# A nanobody on the helical face of a phage tail protein

The surface this nanobody covered was mostly one helical stretch of a phage tail protein, mixing hydrophobic and acidic side chains, with the protein's N-terminal segment alongside. The structures came from a prediction model, so every effect on binding is a computed and presumably reasonable guess, not a measurement.

Target sequence, possibly a single domain: MDKLIIQLSSPIQFGREEISELDIRRPTGRDLMGLEIKFSPDSLILDAKTLFALVGKLTNIPPNVLAQMDSADAFVLSAEMQGFLLSGRQTGQTTPQ

Starting nanobody: QVQLVETGGGLVQPGGSLRLSCTASGFTDKISALTWYRQAPGKQRELVAVIVIRYDISNYTDSVRGRFTISRDNTKNMVYLQMNSLKPEDTAVYYCNVYPPRSWGQGTQVTVSS

The predicted pose of the binder on its target:
Amino acid sequence: MDKLIIQLSSPIQFGREEISELDIRRPTGRDLMGLEIKFSPDSLILDAKTLFALVGKLTNIPPNVLAQMDSADAFVLSAEMQGFLLSGRQTGQTTPQ
Amino acid sequence: QVQLVETGGGLVQPGGSLRLSCTASGFTDKISALTWYRQAPGKQRELVAVIVIRYDISNYTDSVRGRFTISRDNTKNMVYLQMNSLKPEDTAVYYCNVYPPRSWGQGTQVTVSS
């Protein structure tokens, strides 16, 4: 089963529930439609708007709820999503130059 | 219970290089990411680099991207920070940690004098 589990350092509030863990399913091409996801030779760059929109689709948590997360959590989440999206781009293969 | 020991700091001229090392002792299984933070006097501690263990993917704040490289020993929970082209604004105490952090070590002082 291929999914990404992220532990938040600071919980976020979604209604009456406190969320400290994100359970992120693997995206399909449909999940990426309408998002500006830019790939460069050395990195994948997700601005915060795109990051929360994508993670919102993959967790069913509204982006405005995800936007409550601490900035360090968002920073780490961005790196985790990069690896998750680029899983076939391991070292030695993916980014010449 | 996890103890973190940072080493390798020092005084260096602008444009110089340092390599920081970090060892963790204690119970460290199920660690998803290893990090470096820094804290300059009077400022909040900030996350500057992360390496995601599962994917071996790194990320950096913009101010250090292209100058700093985080790496790890694939067989241990050890992490390194290679710092090149150092600038006075890099002056800070540097800390390594797991993510999410549980506790903080003493850090290692990096001073870049102009």
């Amino acid at each position: 089963m291929d999914k990404l589990i992220i532990q938040l350092s600071s919980p976020i509030q979604f209604g009456r529930e406190e969320i400290s863990e994100l359970d992120i399913r693997r995206p399909t091409g449909r999940d990426l439609m309408g998002l500006e996801i830019k790939f460069s030779p050395d990195s994948l760059i997700l601005d915060a708007k795109t990051l929360f929109a994508l993670v919102g689709k993959l967790t069913n948590i509204p982006p405005n709820v995800l936007a409550q997360m601490d900035s360090a959590d968002a920073f780490v989440l961005s790196a985790e999503m990069q690896g998750f999206l680029l899983s076939g781009r391991q070292t030695g293969q993916t980014t010449p130059q | 219970q996890v103890q973190l020991v940072e080493t390798g700091g020092g005084l260096v001229q602008p444009g110089g290089s340092l390599r920081l090392s970090c060892t963790a002792s204690g119970f460290t299984d199920k660690i998803s990411a290893l990090t470096w933070y820094r804290q300059a006097p009077g400022k909040q501690r900030e996350l500057v680099a992360v390496i995601v263990i599962r994917y071996d993917i790194s990320n950096y704040t913009d101010s250090v991207r292209g100058r700093f490289t985080i790496s790890r020993d694939n067989t241990k929970n050890m992490v390194y920070l290679q710092m090149n082209s150092l600038k006075p604004e890099d002056t800070a105490v540097y800390y390594c940690n797991v993510y999410p952090p549980r506790s903080w070590g003493q850090g290692t002082q990096v001073t870049v004098s102009s």

Numbering is sequential along each chain, with no antibody scheme. All substitutions were in the binder, each set made on the running best.

## CDR2 and CDR3 along the helix

Round 1 tried Tyr55Ile + Asn59Leu in CDR2. Tyr55 had rested on target Gly83 and Phe84, and Asn59 on target Phe75. The predicted effect on binding was unfavorable. The model could not place the variant reliably, so the cause was unclear, though both substitutions removed polar groups.

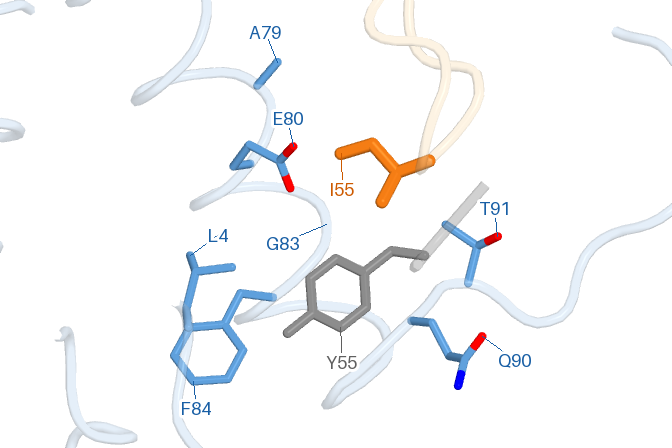
Tyr55Ile near target Glu80, Gly83 and Phe84, with the old side chain gray, the new one orange and target residues blue. The close-ups each come from a single predicted structure, whose polar contacts are dashed; only those that persist from model to model count as bonds in the text.

Round 2 tried Ile57Thr + Tyr99Trp. Ile57 had touched target Gln82, while Tyr99, in CDR3, lay against target Ala72, Asp73 and Val76, hydrogen bonding to the Asp73 side chain and the Ala72 and Asp73 backbone. The variant was predicted to bind far more strongly and became the running best. Thr57 hydrogen bonded to the target's Ala79 backbone and reached Gly83, and the backbone of binder Ser58 bonded to target Gln82. Trp99 gave up the tyrosine's hydrogen bonds but extended to target Ser9. Better anchoring of CDR2, the broader ring or both may have been responsible.

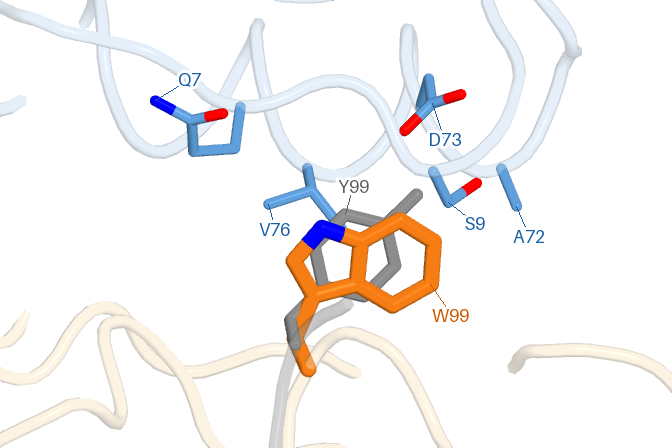
Tyr99Trp beside target Ser9, Ala72, Asp73 and Val76.

Round 3 tried Val52Ala + Asn59Ser + Pro100Ala. Val52 had sat on target Ala79 and Glu80, Asn59 had touched target Phe75 and hydrogen bonded to its backbone, and Pro100 had grazed target Ser9. Predicted affinity trailed the running best by a wide margin. Ala52 kept the same neighbors, Ser59 kept only the hydrogen bond, and Ala100 made no lasting contact. The smaller side chains probably filled the interface less well.

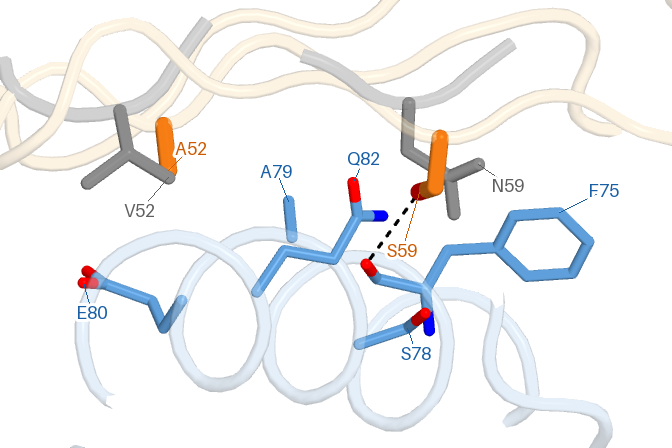
Asn59Ser and Val52Ala near target Phe75, Ala79 and Glu80.

Round 4 tried Val52His + Asn59Tyr + Trp99Lys. Val52 and Asn59 had covered target Phe75, Ala79 and Glu80, and Trp99 had spanned target Ser9, Ala72, Asp73 and Val76. The modelled interaction lost a great deal of strength. No dependable binding arrangement emerged. Crowding at 52 and 59, or losing the ring at 99, could have contributed.

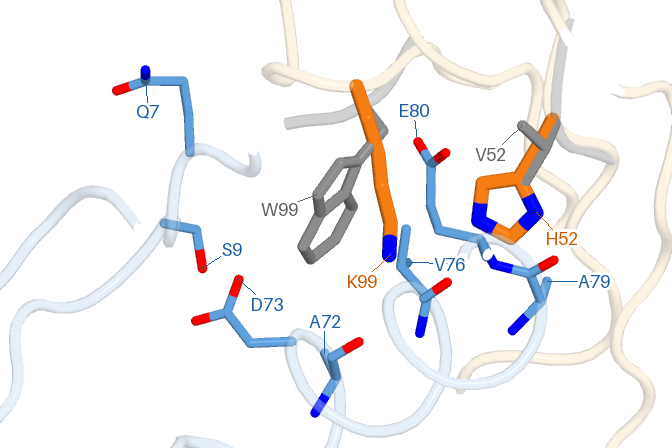
Trp99Lys and Val52His, laid onto the earlier design's pose, near target Asp73, Val76, Ala79 and Glu80.

## The CDR2 tip and CDR1

Round 5 tried Arg54Thr + Tyr55Trp. Arg54 had touched target Met1, and Tyr55 had covered target Gly83, Phe84 and Ser87. The computed call on binding was unfavorable. Trp55 kept those partners and added hydrogen bonds to the side chain and backbone of target Glu80, but Thr54 lost steady contact, and the bond from binder Ser58 to target Gln82 disappeared. Losing the long, positive arginine near an acidic surface may have outweighed the additions.

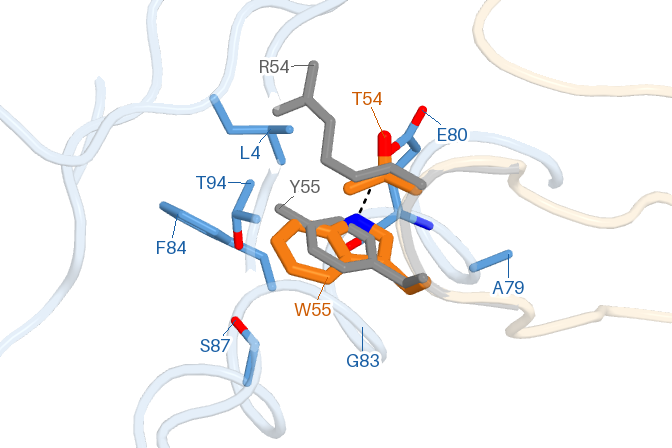
Tyr55Trp and Arg54Thr near target Leu4, Glu80, Gly83 and Phe84.

Round 6 tried Ala33Trp + Tyr55Ser + Ser58Trp. Ala33, in CDR1, had had no regular partner, Tyr55 had covered target Gly83, Phe84 and Ser87, and the Ser58 backbone had bonded to target Gln82. The variant was expected to bind far less strongly than the running best. The binder shifted, with Trp33 on target Ser9, Ala72 and Val76 and Trp58 only brushing target Ala79. Ser55 bonded to target Glu80 but left the tyrosine's patch, and Thr57 lost its bond to the target backbone. The new bulk seemed to displace useful contacts.

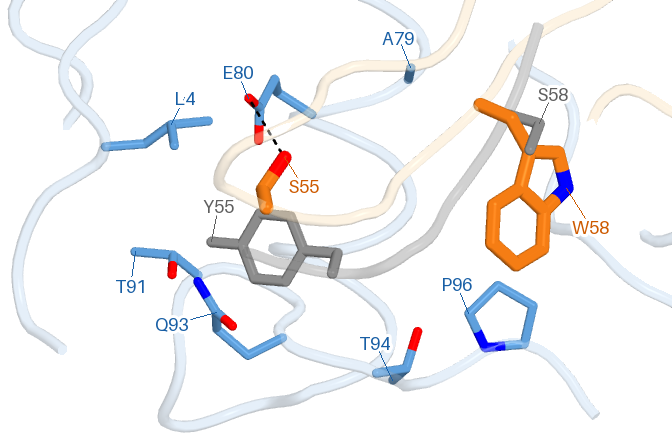
Tyr55Ser and Ser58Trp near target Leu4, Ala79 and Glu80.

Round 7 tried Ser32Val + Ala33Leu. Ser32 had only skimmed target Glu80, and Ala33 had made no steady contact. Computed affinity fell far short of the running best. The model found no convincing placement, perhaps because this part of CDR1 had little room for larger side chains.

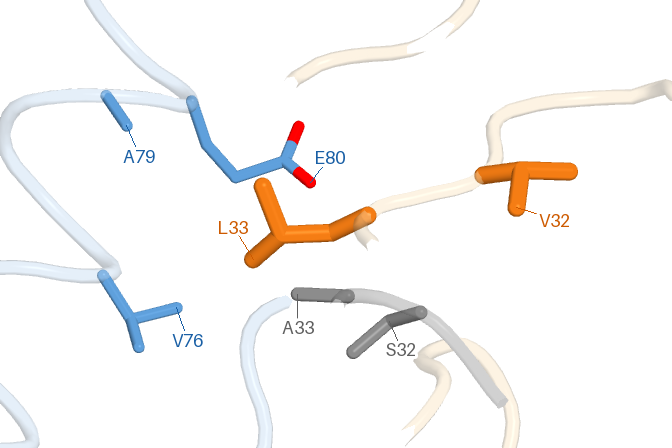
Ala33Leu and Ser32Val near target Val76, Ala79 and Glu80.

Round 8 tried Tyr55Trp + Ser58Ala. Tyr55 had lain over target Gly83, Phe84 and Ser87, and Ser58 had bonded through its backbone to target Gln82. The predicted interaction gained strength, making this the running best. Trp55 again added hydrogen bonds to target Glu80, and Ala58 kept the backbone bond, which needs no hydroxyl. Binder Arg54 now touched target Leu4 and formed a salt bridge with Glu80. The contrast with round 5 suggested that tryptophan worked well alongside the arginine, though Ala58 may also have contributed.

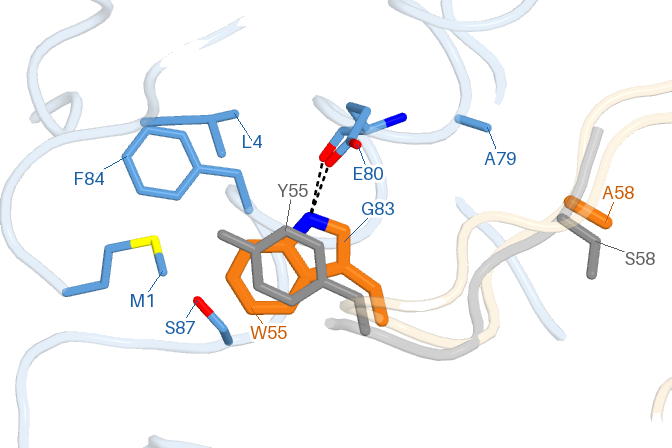
Tyr55Trp and Ser58Ala near target Leu4, Glu80, Gly83, Phe84 and Ser87.

## Around target Phe75 and Val76

Round 9 tried Val50Met + Ala58Ser. Val50 had touched target Phe75 and Val76, and the Ala58 backbone had bonded to target Gln82. Binding was predicted to change unfavorably. Met50 kept the valine's partners, but Ser58 came away from the target and Thr57 lost its hold on target Ala79, Gln82 and Gly83. Since serine had made the backbone bond in earlier designs, the longer methionine may have nudged this segment away.

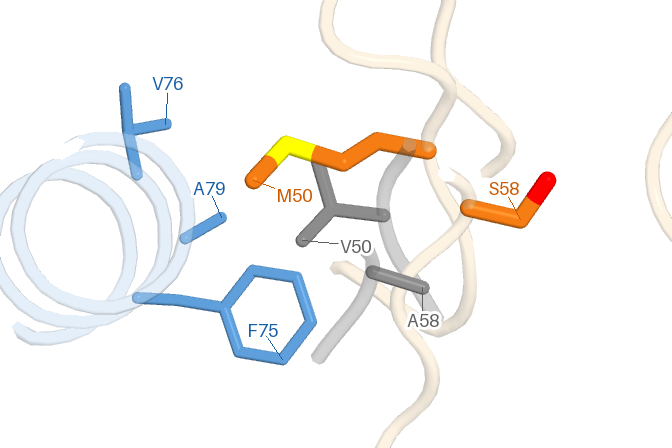
Val50Met and Ala58Ser near target Phe75, Val76 and Ala79.

Round 10 tried Ser32His + Pro100Ser. The old residues had lightly touched target Glu80 and Ser9, respectively. The variant was modelled as binding less strongly than the running best. Both replacements remained marginal contacts. Trp99 gained a hydrogen bond to target Asp73, while Asn59 lost its bond to target Phe75 and Thr57 left target Gly83. These scattered changes offered no clear explanation.

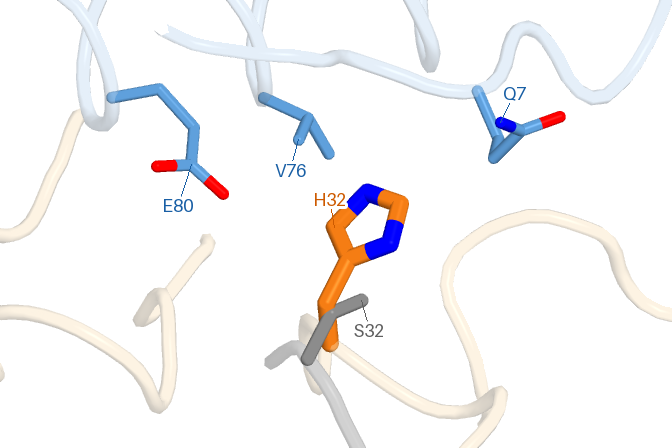
Ser32His near target Gln7, Val76 and Glu80.

Round 11 tried Ser32Gln + Asn59Phe. Ser32 had grazed target Glu80, and Asn59 had leaned on target Phe75 and bonded to its backbone. Expected affinity trailed the running best badly. Gln32 bonded to the target's Gln7 backbone, and Phe59 spread across target Phe75, Ala79 and Gln82. However, position 59 lost its hydrogen bond, as did Thr57. The ring may have wedged CDR2 out of position.

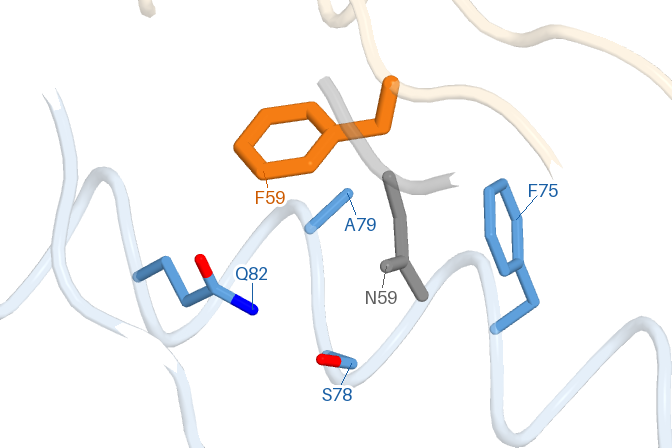
Asn59Phe beside target Phe75, Ser78, Ala79 and Gln82.

Round 12 tried Thr28Asn + Asn59Asp + Trp99His. Thr28 had made no steady contact, Asn59 had engaged target Phe75, and Trp99 had covered target Ser9, Ala72, Asp73 and Val76. The interaction was predicted to strengthen, and the variant became the running best. Asp59 stayed against target Phe75 and hydrogen bonded to Ser78. His99 let go of target Ser9 but kept the other partners and hydrogen bonded to Asp73. Binder Arg54 also bonded to the target's Ile5 backbone. Asn28 remained unengaged, so the better polar matches at 59 and 99 were the likelier causes.

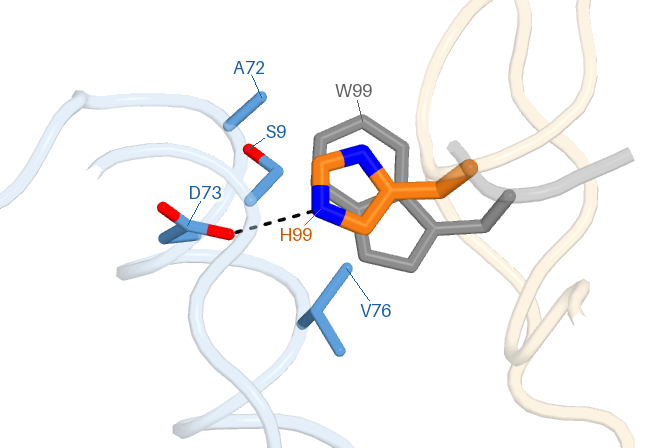
Trp99His beside target Ser9, Ala72, Asp73 and Val76.

## The middle and far end of the helix

Round 13 tried Val52Thr + Asp59Gln. Val52 had rested on target Val76, Ala79 and Glu80, and Asp59 had touched target Phe75 and bonded to Ser78. The model's call on binding was unfavorable. Thr52 lost target Val76, while Gln59 kept the Ser78 bond but traded Phe75 for Ala79. Binder Arg54 and Ala58 also lost their bonds to target Ile5 and Gln82. Added polarity at 52 or length at 59 probably loosened the fit.

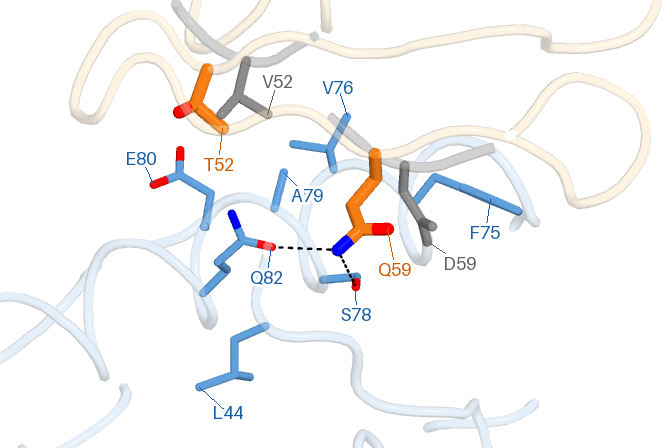
Asp59Gln and Val52Thr near target Phe75, Val76, Ser78 and Ala79.

Round 14 tried Val52Phe + Thr57Met. Val52 had sat on target Val76, Ala79 and Glu80, and Thr57 had bonded to the target's Ala79 backbone while touching Gln82 and Gly83. The variant was predicted to bind much less strongly. The binder moved, leaving Phe52 on target Phe75, Val76 and Ala79, and Met57 on Gly83 alone. The hydrogen bonds from binder positions 57, 58 and 59 vanished, consistent with too much bulk against the helix and the loss of threonine's hydroxyl.

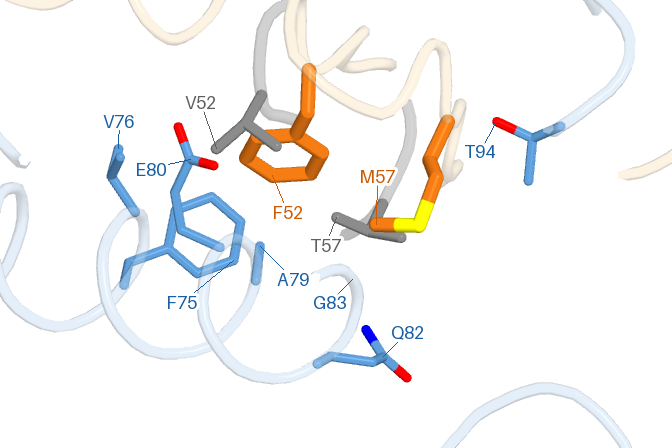
Val52Phe and Thr57Met near target Phe75, Val76, Ala79 and Gly83.

Round 15 tried Val50Pro + Trp55Glu. Val50 had touched target Phe75, and Trp55 had covered target Met1, Gly83, Phe84 and Ser87 while bonding to Glu80. Modelled affinity lagged far behind the running best. The complex could not be positioned with confidence. Proline may have distorted the binder's strand, and glutamate would have put like charges together at target Glu80.

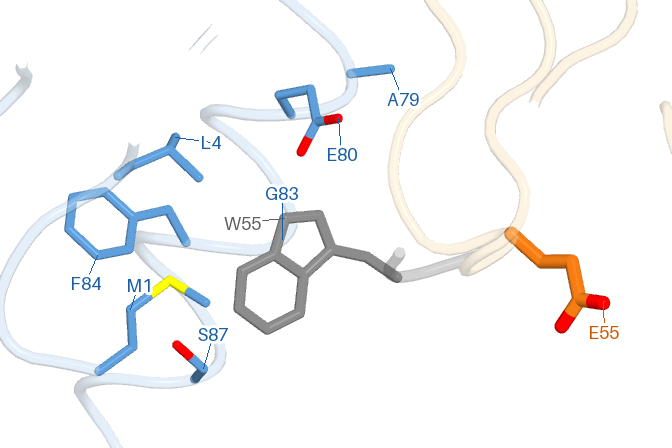
Trp55Glu, laid onto the earlier design's pose, near target Glu80, Gly83 and Phe84.

Round 16 tried Trp55Thr + His99Ile. Trp55 had held the target patch around Glu80 and Phe84, and His99 the one around Asp73 and Val76. The computed interaction weakened greatly. No reliable arrangement was found, plausibly because a hydrogen-bonding ring had been removed at each end of the helix.

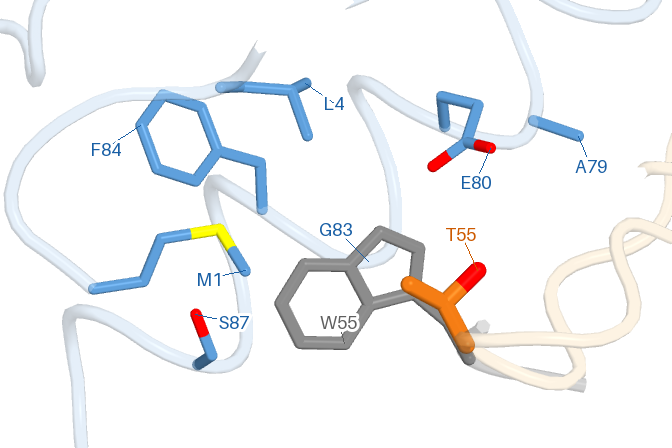
Trp55Thr, laid onto the earlier design's pose, near target Glu80, Gly83 and Phe84.

## What this surface wants

The overall best came from round 12, carrying Thr28Asn + Tyr55Trp + Ile57Thr + Ser58Ala + Asn59Asp + Tyr99His. It had a confidently modelled interface and was predicted to bind far better than the start.

Final nanobody: QVQLVETGGGLVQPGGSLRLSCTASGFNDKISALTWYRQAPGKQRELVAVIVIRWDTADYTDSVRGRFTISRDNTKNMVYLQMNSLKPEDTAVYYCNVHPPRSWGQGTQVTVSS

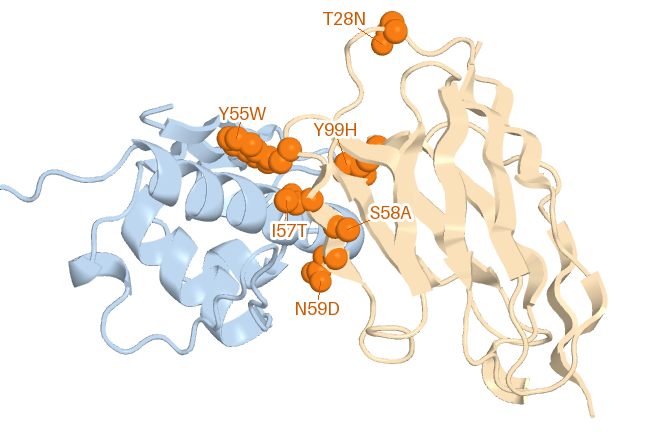
The whole final complex, with the target pale blue, the binder pale orange and side chains that differ from the start as orange spheres.

The predictions favored a hydrogen-bonding ring at each end of the helix: binder Trp55 over target Glu80, Gly83 and Phe84, and binder His99 over target Ala72, Asp73 and Val76. Binder Arg54 supplied a positive partner for target Glu80 and tied in the N-terminal strand.

Between the rings, they favored a close fit. Binder Leu47, Val50 and Val52 gave hydrophobic cover to target Phe75, Val76 and Ala79, while compact Thr57, Ala58 and Asp59 hydrogen bonded to target Ala79, Gln82 and Ser78, respectively.

Since substitutions always came in groups, individual preferences remain inferences. Still, the predictions argued against enlarging binder positions 32, 33, 50, 52 or 58, putting large or hydrophobic side chains at 59, replacing Arg54 or Pro100, and giving up the ring at 55 or 99.